Refining an antibody Fv against a DUF1330 protein

The target is a DUF1330 domain-containing protein from Hyphomicrobiales: MPALVIAEVRPRAAEKLGEYSAAAASTIAAFGGEFVHRGKFVEALSGSTTGHGLGIIRFPDLQAAKDWFMSPEYQAIAPLREEAADMSFRLYEVAG

The starting binder is an antibody Fv: VH: QVQLQESGPGLVKPSETLSLTCTVSGFSLSVYFDHWVRQAPGKGLEWLGVIGSRDRTNYNTPFTSRLTISVDTSKNQFSLKLSSVTAADTAVYYCARHDPLNTYHWGQGTLVTVSS VL: EIVLTQSPDFQSVTPKEKVTITCRASQSIFDLLHWYQQKPDQSPKLLIKHASTLESGIPSRFSGSGSGTDFTLTINSLEAEDAATYYCQQTRKLPYTFGQGTKLEIK

This is the structural model for those sequences.
Amino acid sequence: MPALVIAEVRPRAAEKLGEYSAAAASTIAAFGGEFVHRGKFVEALSGSTTGHGLGIIRFPDLQAAKDWFMSPEYQAIAPLREEAADMSFRLYEVAG
Amino acid sequence: QVQLQESGPGLVKPSETLSLTCTVSGFSLSVYFDHWVRQAPGKGLEWLGVIGSRDRTNYNTPFTSRLTISVDTSKNQFSLKLSSVTAADTAVYYCARHDPLNTYHWGQGTLVTVSS
Amino acid sequence: EIVLTQSPDFQSVTPKEKVTITCRASQSIFDLLHWYQQKPDQSPKLLIKHASTLESGIPSRFSGSGSGTDFTLTINSLEAEDAATYYCQQTRKLPYTFGQGTKLEIK
């Protein structure tokens, strides 16, 4: 069953965010994942929201997504991530 | 300075196994990805595969049954084995090390010829 | 797999001219497109990472642009030492793939 990692992004430094995104992409690919979409907030259609950036990352399964997030390779870029933005990550399993 | 050097036989007979080693020096970081790339004479670059932490490997689809990439961290080396070679496997083989925060460091390449 | 198609395959160029090389991806790769220079008997050398970021030590006459599927490498005022083959590479997903290459020769 495929997995999605949903990132909510509150930028702190745009240049650093670009550097982080590129570094993160290589770690994602190495675990069989890929960015599916990256988006900017436009407006809330209902309810309240943070109104910040969106990243959607697909992995072949939950284990690949967890292995990626916990990997030494991804964790090595965590300091850059913190300089670049406040990010939250949510993991979902999707029907295969 | 970071240096990568490929080594191994320059001539391999058809149906045998091509075996190369990449020796890394001057690299002090403990986190990285190691890649193999090749280039057939007069042709473009072809990515073969990557190895990361815990020996996690990913191979380009045509090579999944023939390719093995391995690492020996105690020697600062990583290796390529390509089984059942044919003349189509004649190429310059490059090793590369990628630090996710920095850039790629490439070896100088070594020509391997598959011939009787 | 994501196919990258470069244009042109070959170009004969005069020093000080502006040179443009294109790379088209078969599907969106966002900005995860990199440009390499390869001179005869040398390993590839990274010029531009992430579509537009110049690698440290690369002359400012090189620049990159584009996102999604259409990307461009520009050499502003060509130098004789820029005669080489140029490759684009995508790193959105495995397998990583390269364009077929663009060879620049000096007239």

The site spans two helical stretches of the target, around Ala22 to Phe31 and Pro72 to Ile77, and a strand from Glu34 to Arg38. It offers an alanine-rich surface along with the charges of Glu34, Arg38 and Glu73. Binder residues carry H: for the heavy chain or L: for the light chain, and target residues have no prefix. Numbering is sequential along each chain, with no antibody scheme applied.

All structures and binding outcomes described here are computational predictions, and none has been measured. Each round makes substitutions in the parent sequence, the best design up to that point, and is compared with it.

Round 1. Leucine goes in place of H:Pro100, which rests on Thr27 from CDR-H3, and valine in place of L:Thr91, which grazes Ala25 and Ala29 from CDR-L3. The variant scores above the parent sequence, and both substitutions carry forward. H:Leu100 reaches Glu73, Ala76 and Ile77, while L:Val91 makes no lasting contact. H:Phe33 and H:Asn102 pick up Ser26 as H:Leu101 releases Ile77 and Leu80. Leucine's reach plausibly suits this helix, though the two substitutions are not separated.

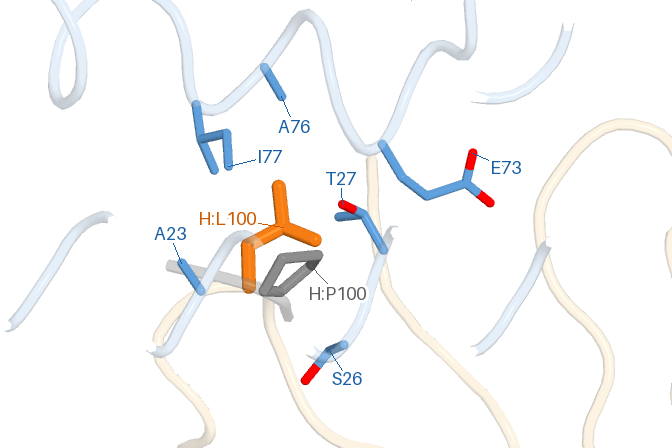
Leucine (orange) in place of H:Pro100 (gray), with target residues including Thr27, Glu73, Ala76 and Ile77 in blue. Each close-up shows one of several predicted models, with close polar atoms joined by dashes; a bond that most other predictions lack is treated as absent in the text.

Round 2. This variant has methionine in place of H:Asn58, a CDR-H2 residue hydrogen-bonded to the Ala30 backbone; leucine in place of L:Glu55, which lies off the interface; and alanine in place of L:Leu94, which touches Ala29. It scores far below the parent sequence. Methionine meets Ala30 without the hydrogen bond, alanine hardly reaches Ala29, and heavy-chain contacts with Ser26 and Ile77 disappear. Several losses probably add up.

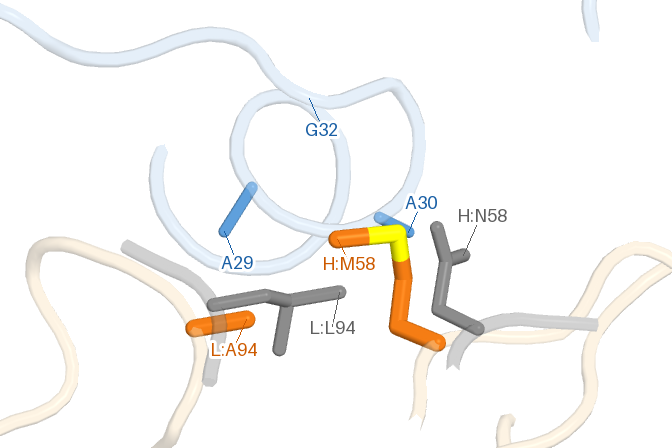
Methionine in place of H:Asn58 and alanine in place of L:Leu94, with target Ala29, Ala30 and Gly32.

Round 3. Threonine goes in place of H:Gly52, a CDR-H2 residue that only brushes Glu73. The result scores below the parent sequence. Threonine hydrogen-bonds to Glu73 and H:Arg54 also meets that glutamate, but H:Ser53 loses its hydrogen bonds there and its contact with Pro72. In this loop, the new interaction seems to displace more than it adds.

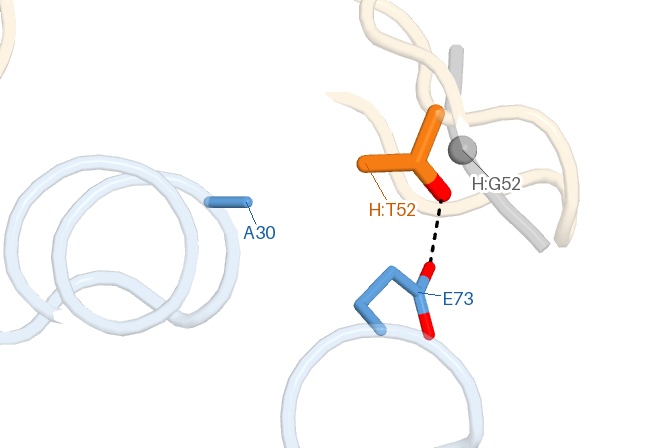
Threonine in place of H:Gly52, with target Ala30 and Glu73.

Round 4. The substitutions are asparagine in place of H:Phe33, arginine in place of H:Gly52 and methionine in place of L:His50. The CDR-H1 phenylalanine lies across Ser26, Thr27, Ala30 and Glu73, the glycine is beside Glu73, and the CDR-L2 histidine touches Ala22. Together they score far below the parent sequence. No reliable binding arrangement emerges, so contacts cannot be read. Losing a ring that bridges both helices is one plausible cause.

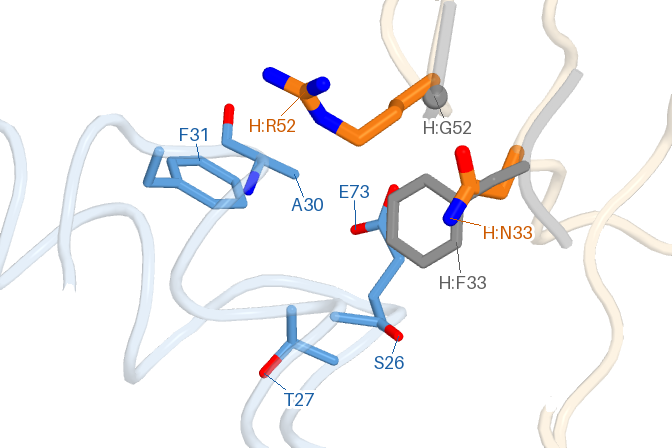
Asparagine in place of H:Phe33 and arginine in place of H:Gly52, overlaid on the parent's pose with target Ser26, Thr27, Ala30 and Glu73.

Round 5. Tyrosine goes in place of the bridging H:Phe33, methionine in place of H:Arg56, which leans on Phe31, and valine in place of L:Arg92. That CDR-L3 arginine forms a salt bridge with Glu34 and a hydrogen bond to the Phe35 backbone, while sitting near the like charge of Arg58. This combination scores far below the parent sequence and cannot be placed on the target with confidence. Crowding by the added hydroxyl or the loss of polar contacts could be responsible.

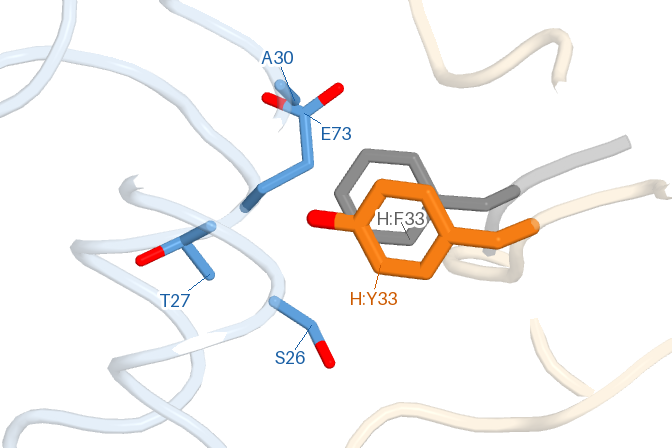
Tyrosine in place of H:Phe33, with target Ser26, Thr27, Ala30 and Glu73.

Round 6. The light chain takes tyrosine in place of L:Leu32, which contacts Ala25 from CDR-L1, and alanine in place of L:Leu94, next to Ala29. The pair scores far below the parent sequence. Its position on the target is uncertain. Enlarging one side chain and shrinking another may spoil the fit along this helix.

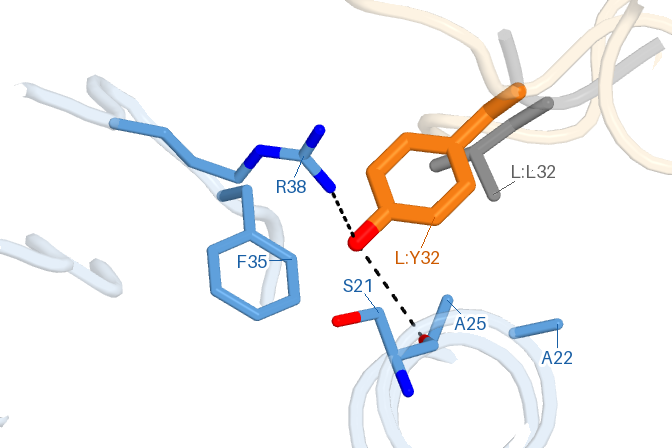
Tyrosine in place of L:Leu32, with target Ala22, Ala25, Phe35 and Arg38.

Round 7. Leucine in place of H:Phe33 is the only substitution, at the position covering Ser26, Thr27, Ala30 and Glu73. It scores below the parent sequence. Leucine touches the same residues, but its neighbours rearrange: H:Leu100 leaves Ala76 and Ile77, and H:Asn58 moves its hydrogen bond from Ala30 to Ala29. The flat ring probably supports the surrounding packing better than a branched side chain does.

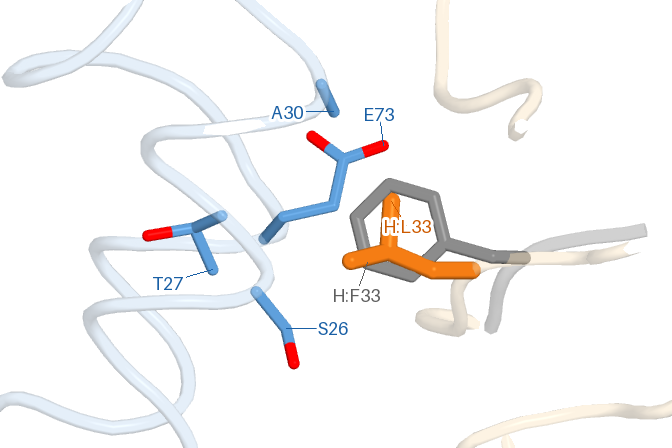
Leucine in place of H:Phe33, with target Ser26, Thr27, Ala30 and Glu73.

Round 8. Methionine in place of H:Asn58, the partner of the Ala30 backbone, comes with tyrosine in place of L:Leu32, which sits against Ala25. The variant scores far below the parent sequence. The binder is modelled in a different position, where neither new residue holds a contact and H:Leu100 loses Glu73. The pair appears to disturb the whole fit.

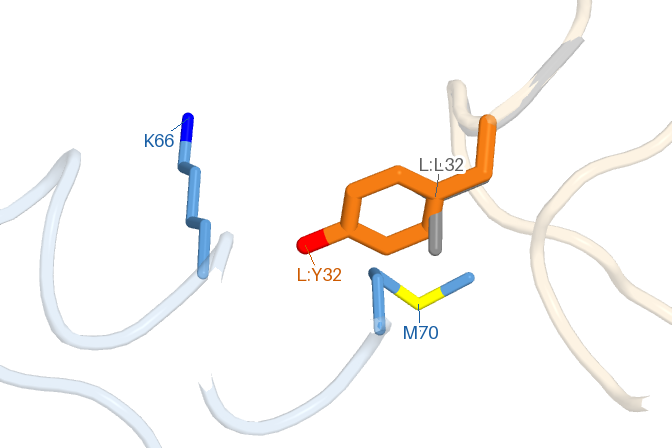
Tyrosine in place of L:Leu32, with the parent overlaid on the variant's pose and target Lys66 and Met70 shown.

Round 9. Proline returns in place of H:Leu100, which contacts Glu73, Ala76 and Ile77, and leucine goes in place of L:Arg92, the partner of Glu34 and Phe35. This design scores far below the parent sequence. Proline merely skims Ala23, and leucine lies against Phe35 with no side-chain donor for its backbone. Weakening both the helix and strand contacts likely explains the drop.

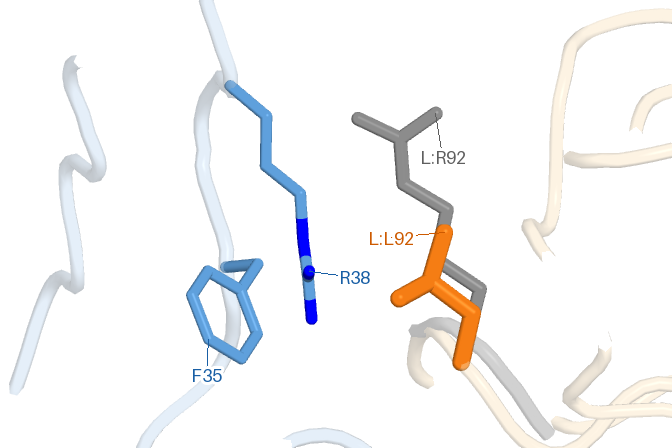
Leucine in place of L:Arg92, with the parent overlaid on the variant's pose and target Phe35 and Arg38 shown.

Round 10. Glutamate goes in place of H:Leu29, which has no regular target contact; glycine in place of H:Arg54, which touches Pro72; and asparagine in place of L:Arg92, beside Glu34 and Phe35. The variant scores about level with the parent sequence, which stays. Neither new heavy-chain residue engages the target. Asparagine keeps the hydrogen bond to the Phe35 backbone, and L:Leu32 gains contact with Phe35, suggesting that the arginine's salt bridge is dispensable.

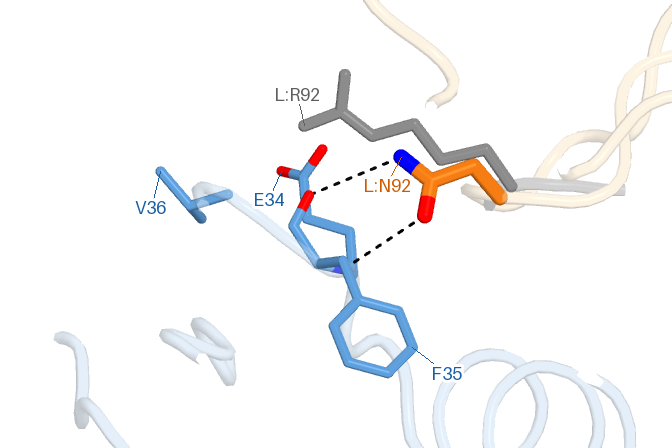
Asparagine in place of L:Arg92, with target Glu34, Phe35 and Val36.

Round 11. Glycine in place of H:Arg54 and asparagine in place of L:Arg92 recur, now with alanine in place of L:Leu94, the neighbour of Ala29. The set scores above the parent sequence, and all three carry forward. H:Gly54 makes a backbone hydrogen bond to Glu73, L:Asn92 holds the Phe35 backbone, and H:Arg56 gains a salt bridge with Asp67. L:Ala94 leaves Ala29, which H:Val50 now touches, and H:Asn58 loses its bond to Ala30. Smaller side chains may let CDR-H2 settle differently, but no single substitution can be credited.

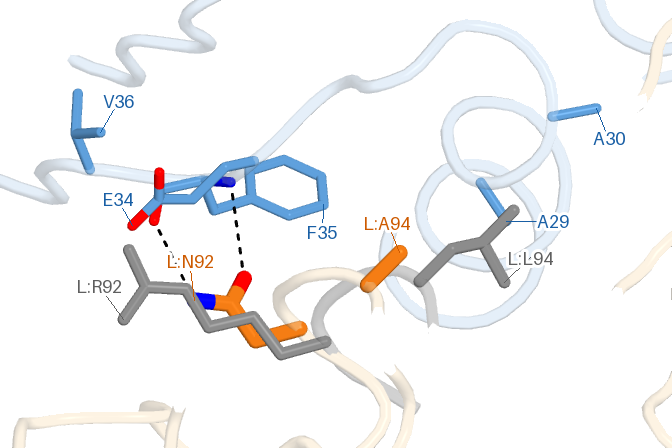
Asparagine in place of L:Arg92 and alanine in place of L:Leu94, with target Ala29, Glu34 and Phe35.

Round 12. Tyrosine is tried alone in place of L:Leu32, which now lies against Ala25 and Phe35. It scores far below the parent sequence. Tyrosine touches the same residues, so the contacts do not explain the fall. Its larger, more rigid side chain may fit poorly between helix and strand.

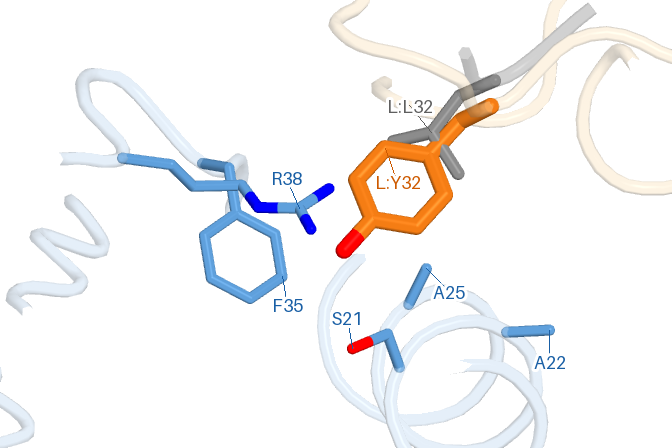
Tyrosine in place of L:Leu32, with target Ser21, Ala25, Phe35 and Arg38.

Round 13. Threonine again goes in place of H:Gly52, which lightly touches Ala30 and Glu73. This time it scores above the parent sequence and is kept. Threonine presses against Glu73 and hydrogen-bonds to it, and H:Phe33 regains Ala30, although H:Ser53 loses a backbone bond to Glu73 and some nearby packing goes. The background differs from round 3 only by the round 11 substitutions. Perhaps the nearby H:Gly54 gives the loop freedom to accommodate threonine.

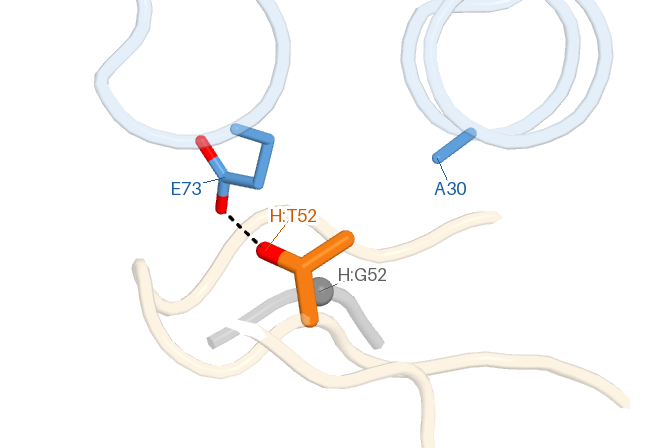
Threonine in place of H:Gly52, shown with target Ala30 and Glu73.

Round 14. Phenylalanine goes in place of H:Leu101, currently without a stable target contact, and tyrosine in place of L:Leu32, against Ala25 and Phe35. The result scores below the parent sequence. Phenylalanine reaches Ala23 and Leu80, and tyrosine adds hydrogen bonds to Arg38 and the Ser21 backbone. Extra contacts need not improve predicted binding, and here they may fail to repay the cost of fitting larger rings.

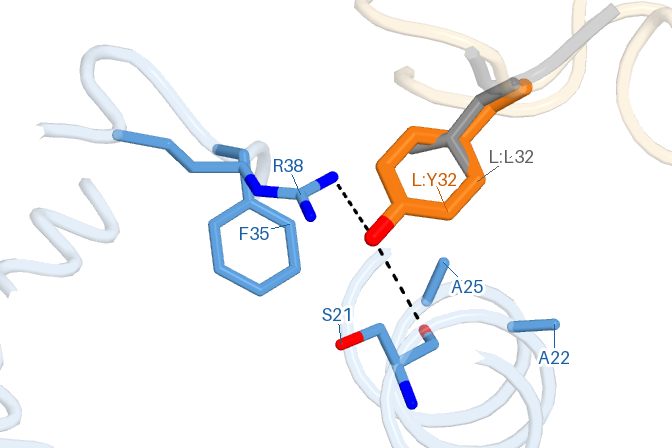
Tyrosine in place of L:Leu32, shown with target Ser21, Ala25, Phe35 and Arg38.

Round 15. Phenylalanine in place of H:Leu101 and tyrosine in place of L:Leu32 are joined by methionine in place of H:Asn58, now hydrogen-bonded to the Ala29 backbone. This variant also scores below the parent sequence. The rings keep most of their round 14 contacts, and methionine meets Ala30 and Gly32. However, the bonds to Ala29 and Ser26 and the Asp67 salt bridge vanish, possibly outweighing the added packing.

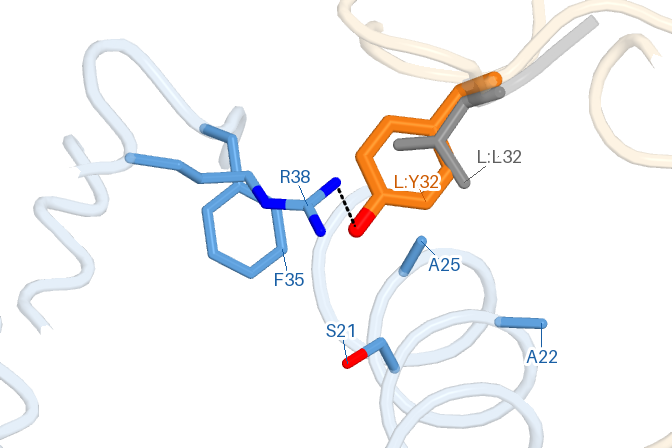
Tyrosine in place of L:Leu32, alongside target Ala22, Ala25, Phe35 and Arg38.

Round 16. The heavy chain takes glutamine in place of H:Phe33, which spans the helices; arginine in place of H:Thr52, bonded to Glu73; and valine in place of H:Asn58, bonded to Ala29. The design scores far below the parent sequence. The binder shifts, with glutamine and arginine gathering around Ala29 and Ala30 and valine out of contact. H:Gly54 loses Glu73, and H:Arg56 trades Phe31 and Asp67 for Asp61. The replaced residues probably help hold the heavy chain in position.

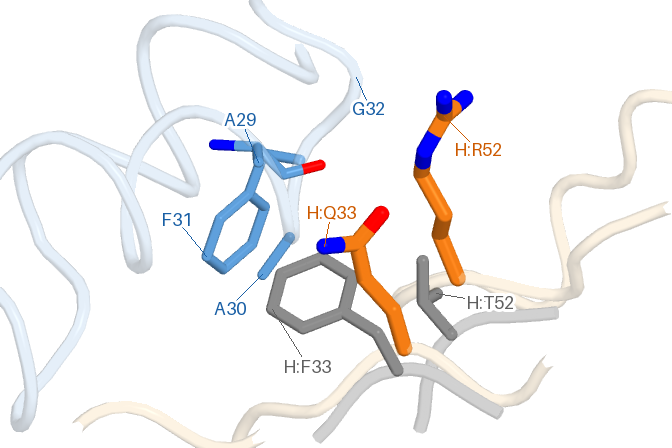
Glutamine in place of H:Phe33 and arginine in place of H:Thr52, with the parent overlaid on the variant's pose beside target Ala29 to Gly32.

Round 17. Asparagine goes in place of H:Asp34, which has no consistent target contact, lysine in place of H:Thr52, at Glu73, and arginine in place of H:Asn58, at Ala29. These score far below the parent sequence, leaving no dependable model of the complex. Although lysine could in principle pair with Glu73, long charged side chains may not fit where short polar ones sit.

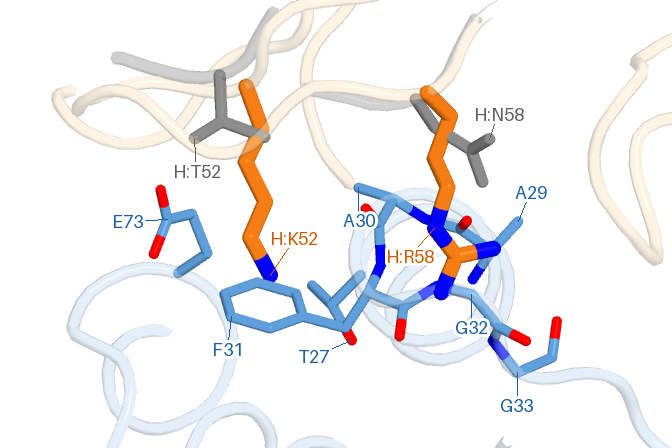
Lysine in place of H:Thr52 and arginine in place of H:Asn58, overlaid on the parent's pose with target Ala29, Ala30 and Glu73.

Round 18. Tryptophan goes in place of H:Phe33, over Ser26, Thr27, Ala30 and Glu73. It scores far below the parent sequence, and its placement on the target is unresolved. The double ring is probably too large for this space.

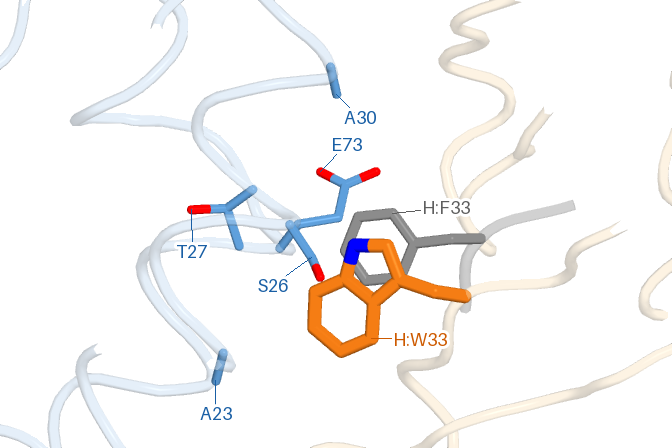
Tryptophan in place of H:Phe33, with target Ser26, Thr27, Ala30 and Glu73.

The best design overall comes from round 13 and scores far above the start, with a confidently predicted interface. It carries H:Thr52, H:Gly54, H:Leu100, L:Val91, L:Asn92 and L:Ala94: VH: QVQLQESGPGLVKPSETLSLTCTVSGFSLSVYFDHWVRQAPGKGLEWLGVITSGDRTNYNTPFTSRLTISVDTSKNQFSLKLSSVTAADTAVYYCARHDLLNTYHWGQGTLVTVSS VL: EIVLTQSPDFQSVTPKEKVTITCRASQSIFDLLHWYQQKPDQSPKLLIKHASTLESGIPSRFSGSGSGTDFTLTINSLEAEDAATYYCQQVNKAPYTFGQGTKLEIK

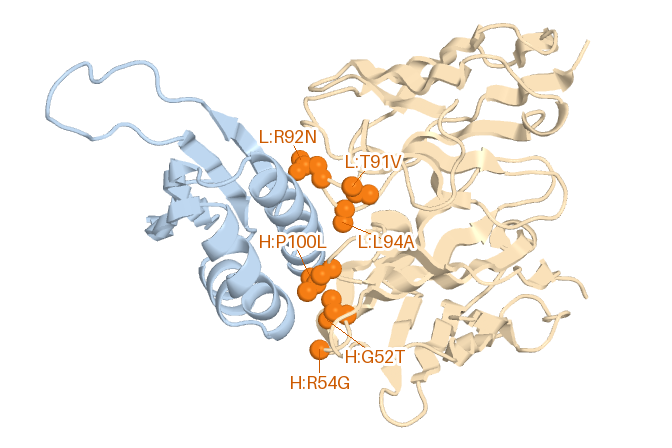
The final complex, with the target pale blue, the binder pale orange and side chains that differ from the start as orange spheres.

The predictions favor a binder that covers the target's helices with closely sized nonpolar side chains: phenylalanine at H:33 across Ser26, Thr27, Ala30 and Glu73, leucine at H:100 on Ala76 and Ile77, and leucine at L:32 between Ala25 and Phe35. L:Phe30 extends this packing along the strand, though it is never varied.

Around that core, they favor short hydrogen-bonding residues: H:Asn58 and L:Asn92 for the backbones of Ala29 and Phe35, H:Asn102 for Ser26, and H:Thr52 with the H:Gly54 backbone for Glu73. The threonine helps only in the background containing H:Gly54, L:Asn92 and L:Ala94. Salt bridges from H:Arg56 to Asp67, L:Asp31 to Arg38 and L:Lys93 to Glu34 complete the modelled interface.

The clearest things to avoid, each predicted to hurt on its own, are tyrosine at L:32 and leucine or tryptophan at H:33. Polar replacements at H:33, long basic residues at H:52 and replacements for H:Asn58 also fare poorly, though that evidence comes only from combined substitutions.